Scientist: The target is SdhE, an assembly factor that helps attach FAD to succinate dehydrogenase. The site spans helices and neighboring loops, and the starting design is a 90-residue minibinder.

Target: MTGLVRTSADLDPRRRRILYRCWHRGIREMDLVLGQFAEDNIAGLSDEQLDELEIIMAEEDNDLVQMVTGAQPVPEKFQTPLFEKIASYRPDFDLVTAETLKA

Starting binder: NIEERIIRRIIRRALQIVKEYRKIAYEYKHSGKIKPSIFYKKVEMKIKELERILKVIKRMKSKASKREEFIIDMLKYSLKRMKKYLKQLQ

A model of the two together, with the target as the first chain:
């Protein structure tokens, strides 16, 4: 029974691919925002929200940073509950990574 | 109030500095058209300006909003990354 809880925490292939892409952005700041958001939330997103997340992920990272910080307006297509949840998400910027450990 | 306006403006300036850094770092890495000495000087100037802005924010003593606190933490992280990248290239 407890081993099947691992199965519910095991992500289907689509969610695993999205999670991977969230962590492998072109800007480290967006890795930390989207990667941690996805780790916390992706298992609970509906298929429609996954579709929306993939559209958000197709945006250029410099624009995404500017949108989530409020330095650039959020286009109408992203004025959605999902984007608001991402923009309000507060990642751990002190998260230790392989790159940080080399310092 | 006046401090809130100043903080918002200088945060916006800091975000622009990081954006400009990302553009020139990408061009340096992928184009081969920028001399290393020119790149290092440009990045060093951006680091100094960003450090100056973060010091001003620290001294103002006004309470930043929760959103502004997030942005400030991100900018501190960006500054650390900029310094690390420049150091690794030397």
């Amino acid at each position: 029974m407890t081993g099947l809880v691992r199965t519910s925490a095991d992500l289907d292939p689509r969610r695993r691919r999205i999670l991977y892409r969230c962590w492998h952005r072109g800007i480290r700041e967006m890795d930390l925002v989207l990667g941690q958001f996805a780790e916390d939330n992706i298992a609970g997103l509906s298929d429609e929200q996954l579709d929306e997340l993939e559209i958000i992920m197709a945006e250029e990272d410099n624009d995404l940073v500017q949108m989530v910080t409020g330095a650039q307006p959020v286009p109408e297509k992203f004025q959605t509950p999902l984007f608001e949840k991402i923009a309000s998400y507060r990642p751990d910027f002190d998260l230790v990574t392989a790159e940080t450990l080399k310092a | 109030n006046i401090e809130e306006r100043i903080i918002r403006r200088i945060i916006r300036r800091a975000l622009q500095i990081v954006k400009e850094y990302r553009k020139i770092a990408y061009e340096y890495k992928h184009s081969g058209k920028i001399k290393p000495s020119i790149f290092y000087k440009k990045v060093e100037m951006k680091i100094k300006e960003l450090e100056r802005i973060l010091k001003v924010i620290k001294r103002m003593k006004s309470k930043a909003s929760k959103r502004e606190e997030f942005i400030i933490d991100m900018l501190k992280y960006s500054l650390k990354r900029m310094k690390k990248y420049l150091k690794q290239l030397q």

Colleague: The binder meets that site with its first and third helices. All structures and binding effects here are computed predictions, not measurements.

Scientist: Binder Ile10 has no steady target contact, while Arg22 touches target Ile27, salt-bridges Glu29 and hydrogen-bonds to Asn62. Could Ile10→Leu/Arg22→Tyr boost binding?

Colleague: No, predicted binding stays level. Leu10 makes no lasting contact. Tyr22 lies against Ile27 and Glu29 and hydrogen-bonds to the latter, perhaps offsetting the lost salt bridge.

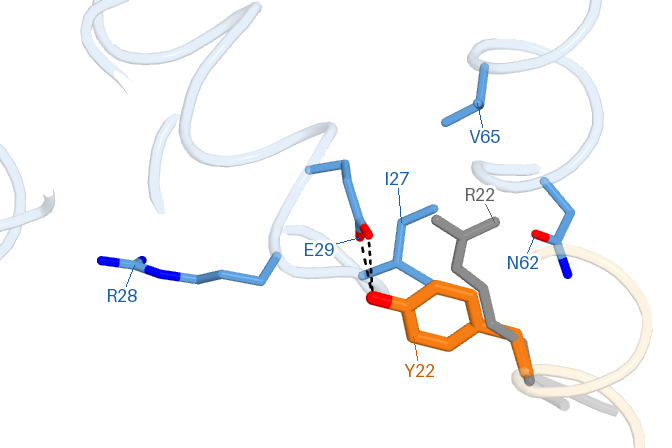
Arg22→Tyr near target Ile27, Glu29 and Asn62, with the old side chain gray, the new one orange and target residues blue. Dashes in these pictures mark polar contacts in a single prediction; only those that persist from model to model count as bonds in the text.

Scientist: Binder Arg67 hydrogen-bonds to target Val68's backbone but sits near the like-charged Arg90. How do you rate Arg22→Gln/Arg67→Ala?

Colleague: Strongly negative for predicted affinity. No reliable bound arrangement emerges. Gln22 cannot form a salt bridge and Ala67's side chain cannot hydrogen-bond, so either could be responsible.

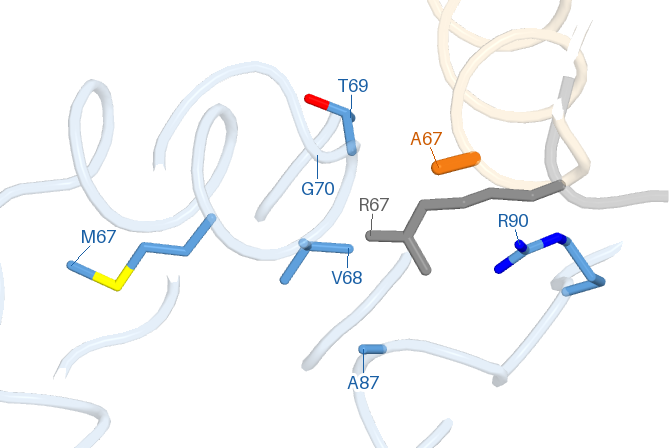
Arg67→Ala near target Val68 and Arg90.

Scientist: At those same arginines, is Arg22→Lys/Arg67→Phe affinity-enhancing, affinity-reducing or neutral?

Colleague: Sharply affinity-reducing in the prediction, with no trustworthy placement. Lysine retains the charge, but phenylalanine cannot donate to Val68's backbone, which may matter.

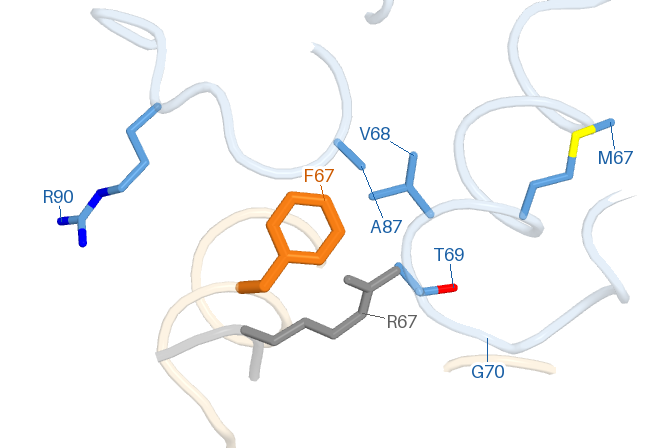
Arg67→Phe near target Val68 and Arg90.

Scientist: Binder Lys66 only grazes target Arg90. With both arginines edited too, does Arg22→Lys/Lys66→Val/Arg67→Ile leave binding increased, decreased or unchanged?

Colleague: Greatly decreased, by prediction, and the docking is uncertain. Removing positive charge near Arg90 is apparently not enough, though Lys22 could also be to blame.

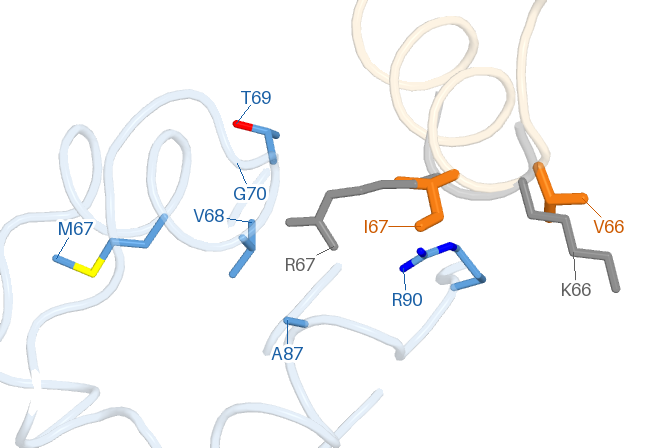
Lys66→Val/Arg67→Ile overlaid on the working design's pose, near target Val68 and Arg90.

Scientist: Binder Phe70 nestles among target Val33, Arg90, Pro91 and Phe93. Met74 touches Glu29, Val65, Thr69 and Phe93, and Arg81 rests on Arg28. Would you keep or drop Phe70→Asp/Met74→Asn/Arg81→Tyr?

Colleague: Drop it; predicted binding suffers badly, and no convincing complex forms. Small polar side chains probably cannot cover this largely hydrophobic patch, and burying them costs hydration.

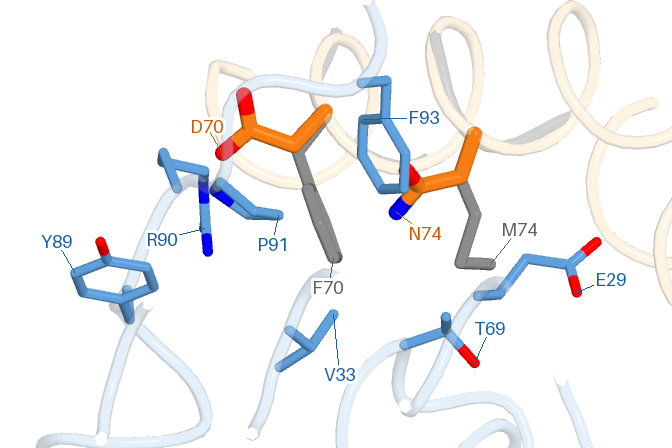
Phe70→Asp/Met74→Asn overlaid on the working design's pose, near target Val33, Pro91 and Phe93.

Scientist: Binder Leu15 leans on target Thr69, and Arg67 bonds to Val68. Could Leu15→Tyr/Arg67→Glu boost binding?

Colleague: No, it is predicted to reduce binding severely. Without a dependable structure I can only infer that tyrosine crowds the target, or that glutamate, though complementary to Arg90, cannot donate the hydrogen bond.

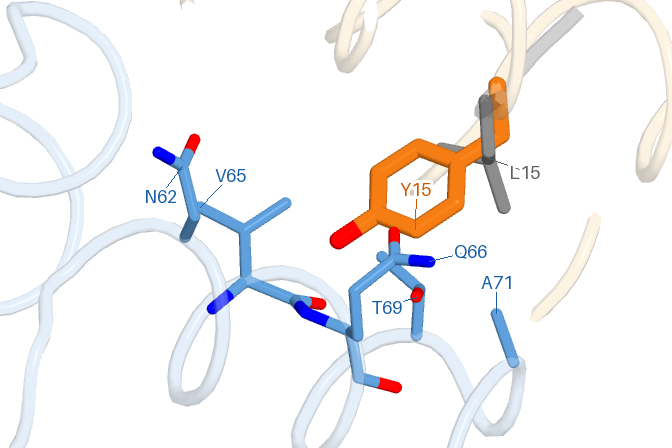
Leu15→Tyr overlaid on the working design's pose, near target Val65, Gln66 and Thr69.

Scientist: How do you rate Arg67→Tyr/Arg81→Lys, at the binder's contacts with target Val68 and Arg28?

Colleague: Very negative for computed affinity, with no credible docking. Tyrosine can donate a hydrogen bond, but its rigid ring may misplace the donor. Lys81's share is unknown.

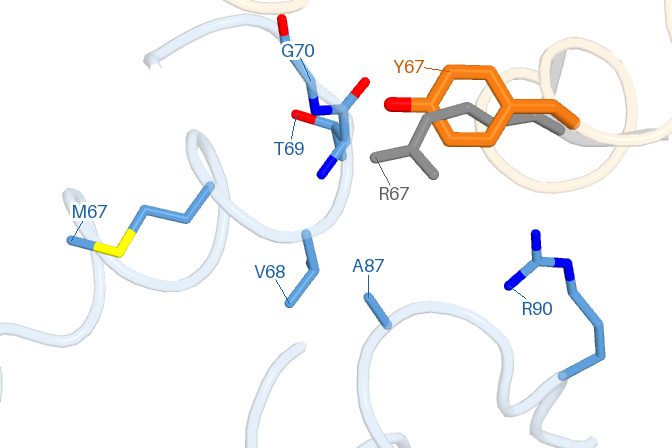
Arg67→Tyr overlaid on the working design's pose, near target Val68 and Arg90.

Scientist: Binder Lys80 has no stable partner, while Arg67 has its bond to target Val68. How would you classify Arg67→Asn/Lys80→Arg?

Colleague: Strongly affinity-enhancing in the prediction, so this becomes the working design. Asn67 preserves the backbone bond without a positive charge beside Arg90. Arg80 salt-bridges target Asp94 and hydrogen-bonds to Phe93's backbone. Binder Arg8 also gains contact with target Gly70 and Ala71, and binder Ile11 with Ala71. Reduced repulsion and a new anchor could both contribute.

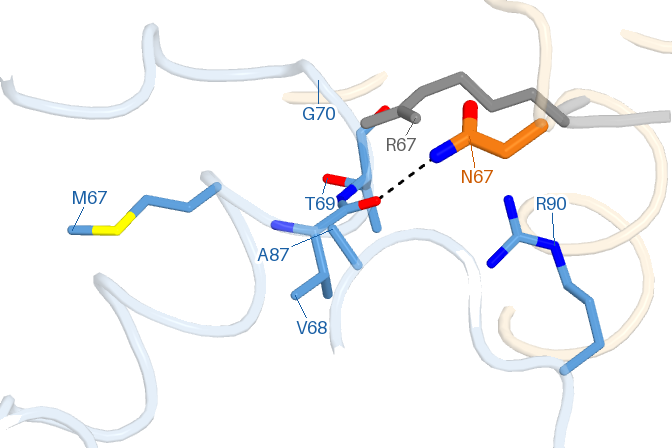
Arg67→Asn near target Val68 and Arg90.

Scientist: Binder Arg12 touches target Ala71 and hydrogen-bonds to its backbone; Tyr85 has no regular contact. What does Arg12→Ile/Tyr85→Met do to binding?

Colleague: It is predicted to be essentially unchanged, so the working design stays. Ile12 still touches Ala71 without the bond, and Met85 is unengaged. Binder Arg8 loses target Gly70, Ile11 loses Ala71 and Asn67 loses its Val68 bond. The contacts don't explain why this costs so little.

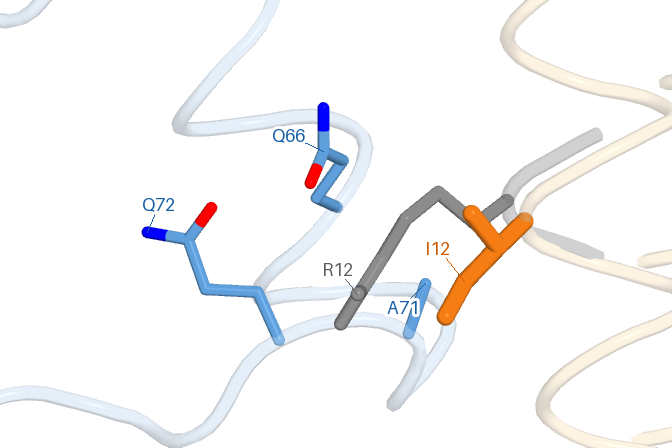
Arg12→Ile near target Gln66 and Ala71.

Scientist: Binder Arg8 lies against target Gly70 and Ala71, and binder Ile71 against target Thr69. Keep or drop Arg8→Met/Ile71→Gly?

Colleague: Drop it; modelled binding suffers. Both new residues merely brush the target, and the binder's Ile11–Ala71, Asn67–Val68 and Phe70–Val33 contacts disappear. New contacts with target Leu101 and Ala103 don't compensate. Glycine probably leaves a gap and loosens the helix.

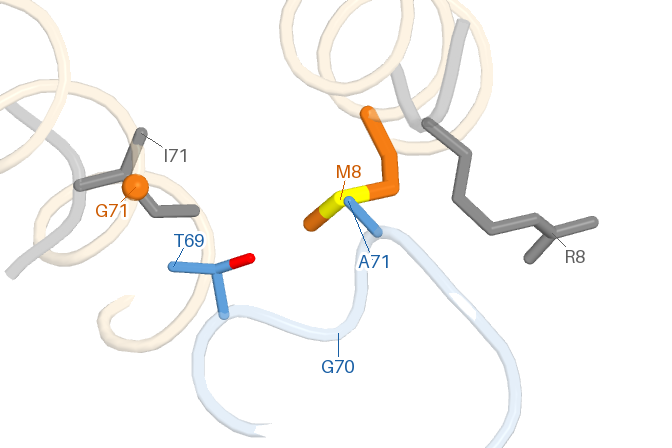
Arg8→Met/Ile71→Gly near target Thr69, Gly70 and Ala71.

Scientist: Binder Leu15 now sits against target Val65 and Gln66, while Ser65, in a binder loop, skims target Thr69. Could Leu15→Ile/Ser65→Asp boost binding?

Colleague: No, expected binding falls steeply. Ile15 hardly reaches the target, Asp65 has no steady partner, and binder Arg8 and Ile11 lose their hold around target Ala71. Isoleucine's branching may unseat the first helix, or aspartate may disturb the loop.

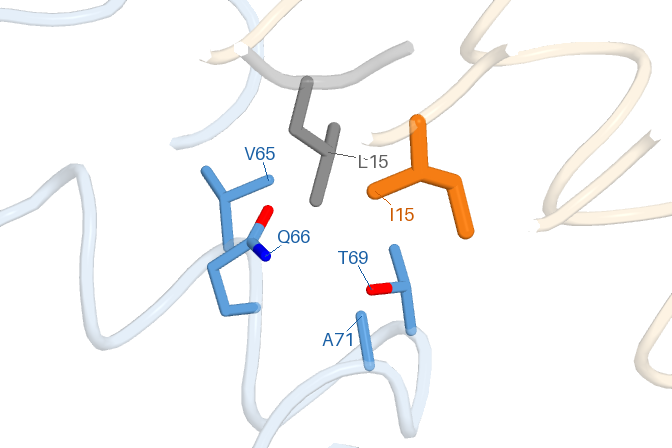
Leu15→Ile near target Val65, Gln66 and Thr69.

Scientist: Binder Arg22 still contacts target Ile27 and Glu29, Glu68 has no steady partner, and Tyr77 lies among target Arg28, Glu29, Leu32 and Phe93. How do you rate Arg22→Tyr/Glu68→Gln/Tyr77→Phe?

Colleague: Positive for predicted affinity, and it becomes the working design. Tyr22 covers Ile27 and Glu29, hydrogen-bonding to Glu29 and Arg28's backbone. Phe77 keeps the same neighbors, perhaps sparing the cost of burying a hydroxyl, and Gln68 remains unengaged. The earlier design with Tyr22 came out level, so I can't credit that edit alone.

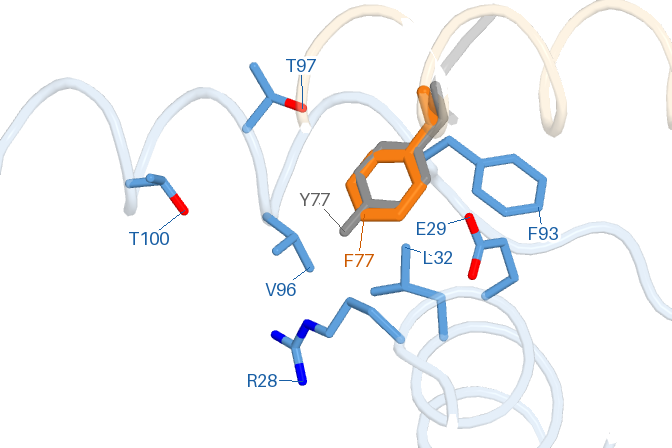
Tyr77→Phe near target Arg28, Glu29, Leu32 and Phe93.

Scientist: Binder Arg12 has its contact and backbone bond with target Ala71, and Lys19 touches target Asn62. How would you classify Arg12→Lys/Lys19→Met?

Colleague: Affinity-enhancing, by prediction, and both edits carry forward. Lys12 stays against Ala71 but hydrogen-bonds to target Gln66 instead. Met19 touches Ile27 as well as Asn62, plausibly because an uncharged, flexible chain suits that nonpolar neighbor.

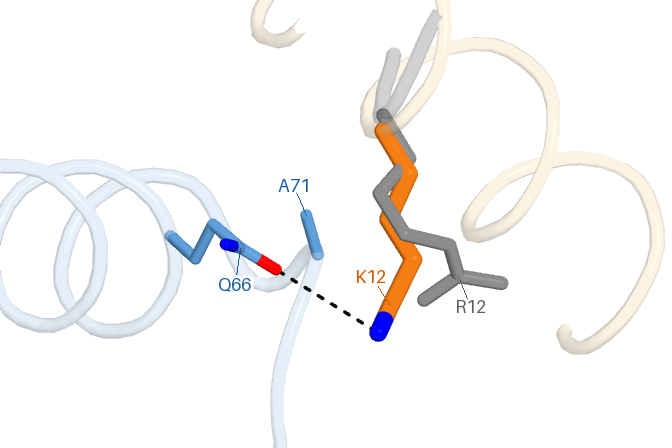
Arg12→Lys near target Gln66 and Ala71.

Scientist: Binder Ile11 touches target Ala71, and Lys63, in the binder's loop, has no consistent contact. Does Ile11→Leu/Lys63→Tyr increase binding, decrease it or leave it unchanged?

Colleague: About unchanged in the prediction, so neither edit is adopted. Leu11 reaches target Thr69 as well as Ala71, but binder Leu15 loses Thr69, possibly an even trade. Tyr63 finds no partner.

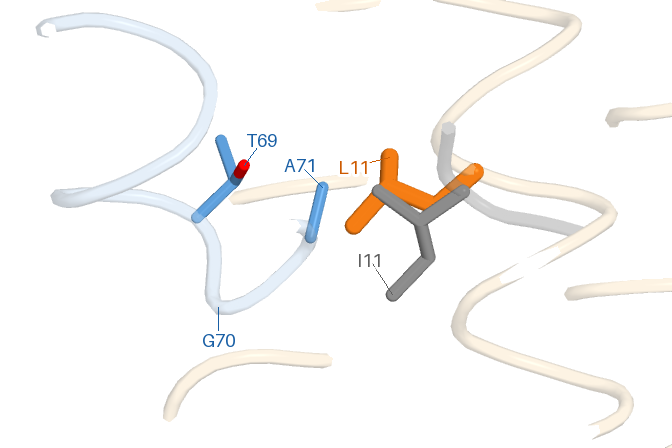
Ile11→Leu near target Thr69 and Ala71.

Scientist: Binder Ile11 is back against target Ala71, and Ser65 now has no steady contact. Keep or drop Ile11→Leu/Ser65→Thr?

Colleague: Drop it; computed binding suffers greatly. Neither new residue holds the target, and binder Phe70 loses target Val33. Since Leu11 is tolerated alongside Tyr63, suspicion falls on Thr65. Both replacements of Ser65 accompany large losses, hinting that serine supports the loop's shape.

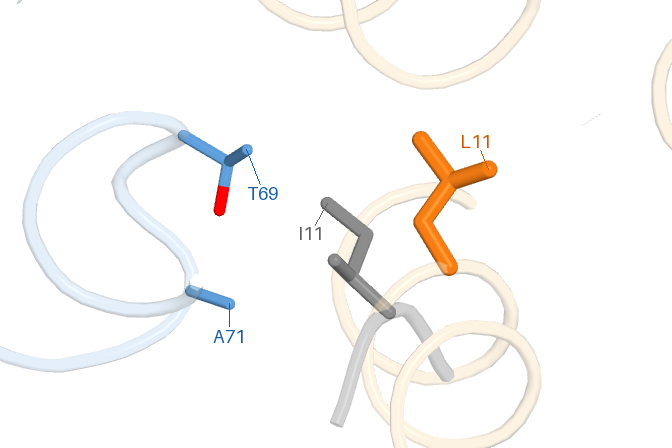
Ile11→Leu near target Thr69 and Ala71.

Scientist: Binder Met74 spans target Glu29, Val65, Thr69 and Phe93. Ser78 hydrogen-bonds to Glu29, and Arg81 rests on Arg28 despite their like charges. Could Met74→Val/Ser78→Ala/Arg81→Asn boost binding?

Colleague: No, predicted binding weakens. Val74 retains only Glu29 and Phe93, Ala78 cannot make the bond, and Asn81 scarcely meets Arg28 or Glu29. Binder Met19 gains target Asp61, while Ile11 loses Ala71. The shorter side chains probably sacrifice more than relieving the repulsion gains.

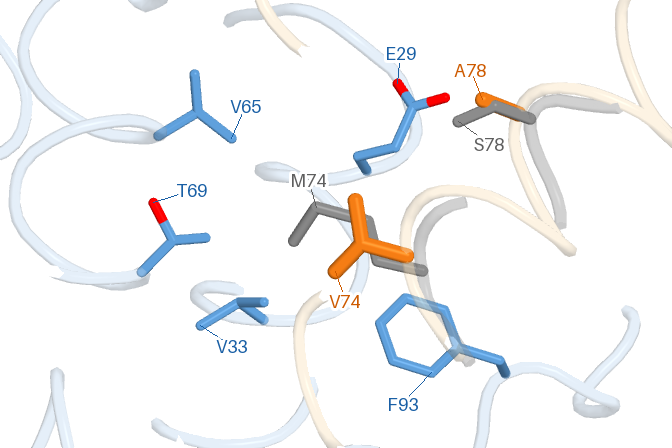
Met74→Val/Ser78→Ala near target Glu29, Val65, Thr69 and Phe93.

Scientist: Which design is best overall?

Colleague: The one combining Arg12→Lys/Lys19→Met/Arg22→Tyr/Arg67→Asn/Glu68→Gln/Tyr77→Phe/Lys80→Arg. Its predicted binding far exceeds the start's, and its modelled interface is confident.

Final binder: NIEERIIRRIIKRALQIVMEYYKIAYEYKHSGKIKPSIFYKKVEMKIKELERILKVIKRMKSKASKNQEFIIDMLKFSLRRMKKYLKQLQ

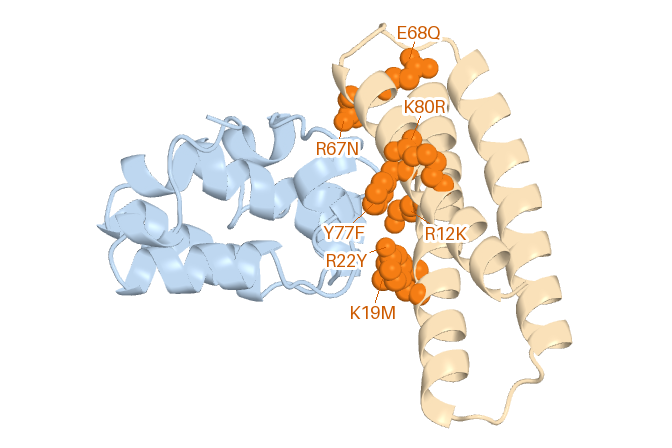
The final complex, with the target pale blue, the binder pale orange and side chains that differ from the start as orange spheres.

Scientist: What does this target want from a binder?

Colleague: The predictions favor a hydrophobic center, with binder Phe70, Met74 and Phe77 around target Phe93, and binder Leu15 and Ile71 against target Thr69. Binder Met19 and Tyr22 extend that cover to target Ile27.

Around it, they favor well-placed hydrogen-bond donors: binder Tyr22 and Ser78 for target Glu29, Lys12 for Gln66, and Arg80 for Asp94 and Phe93's backbone. At binder position 67 they favor small, neutral asparagine, which in the final design bonds to target Thr69's backbone.

The edits came in groups, so individual roles remain inferences. Still, the predictions argue against shrinking the central side chains or making them polar, putting nonpolar, aromatic or acidic residues at binder position 67, and replacing binder Leu15 or Ser65.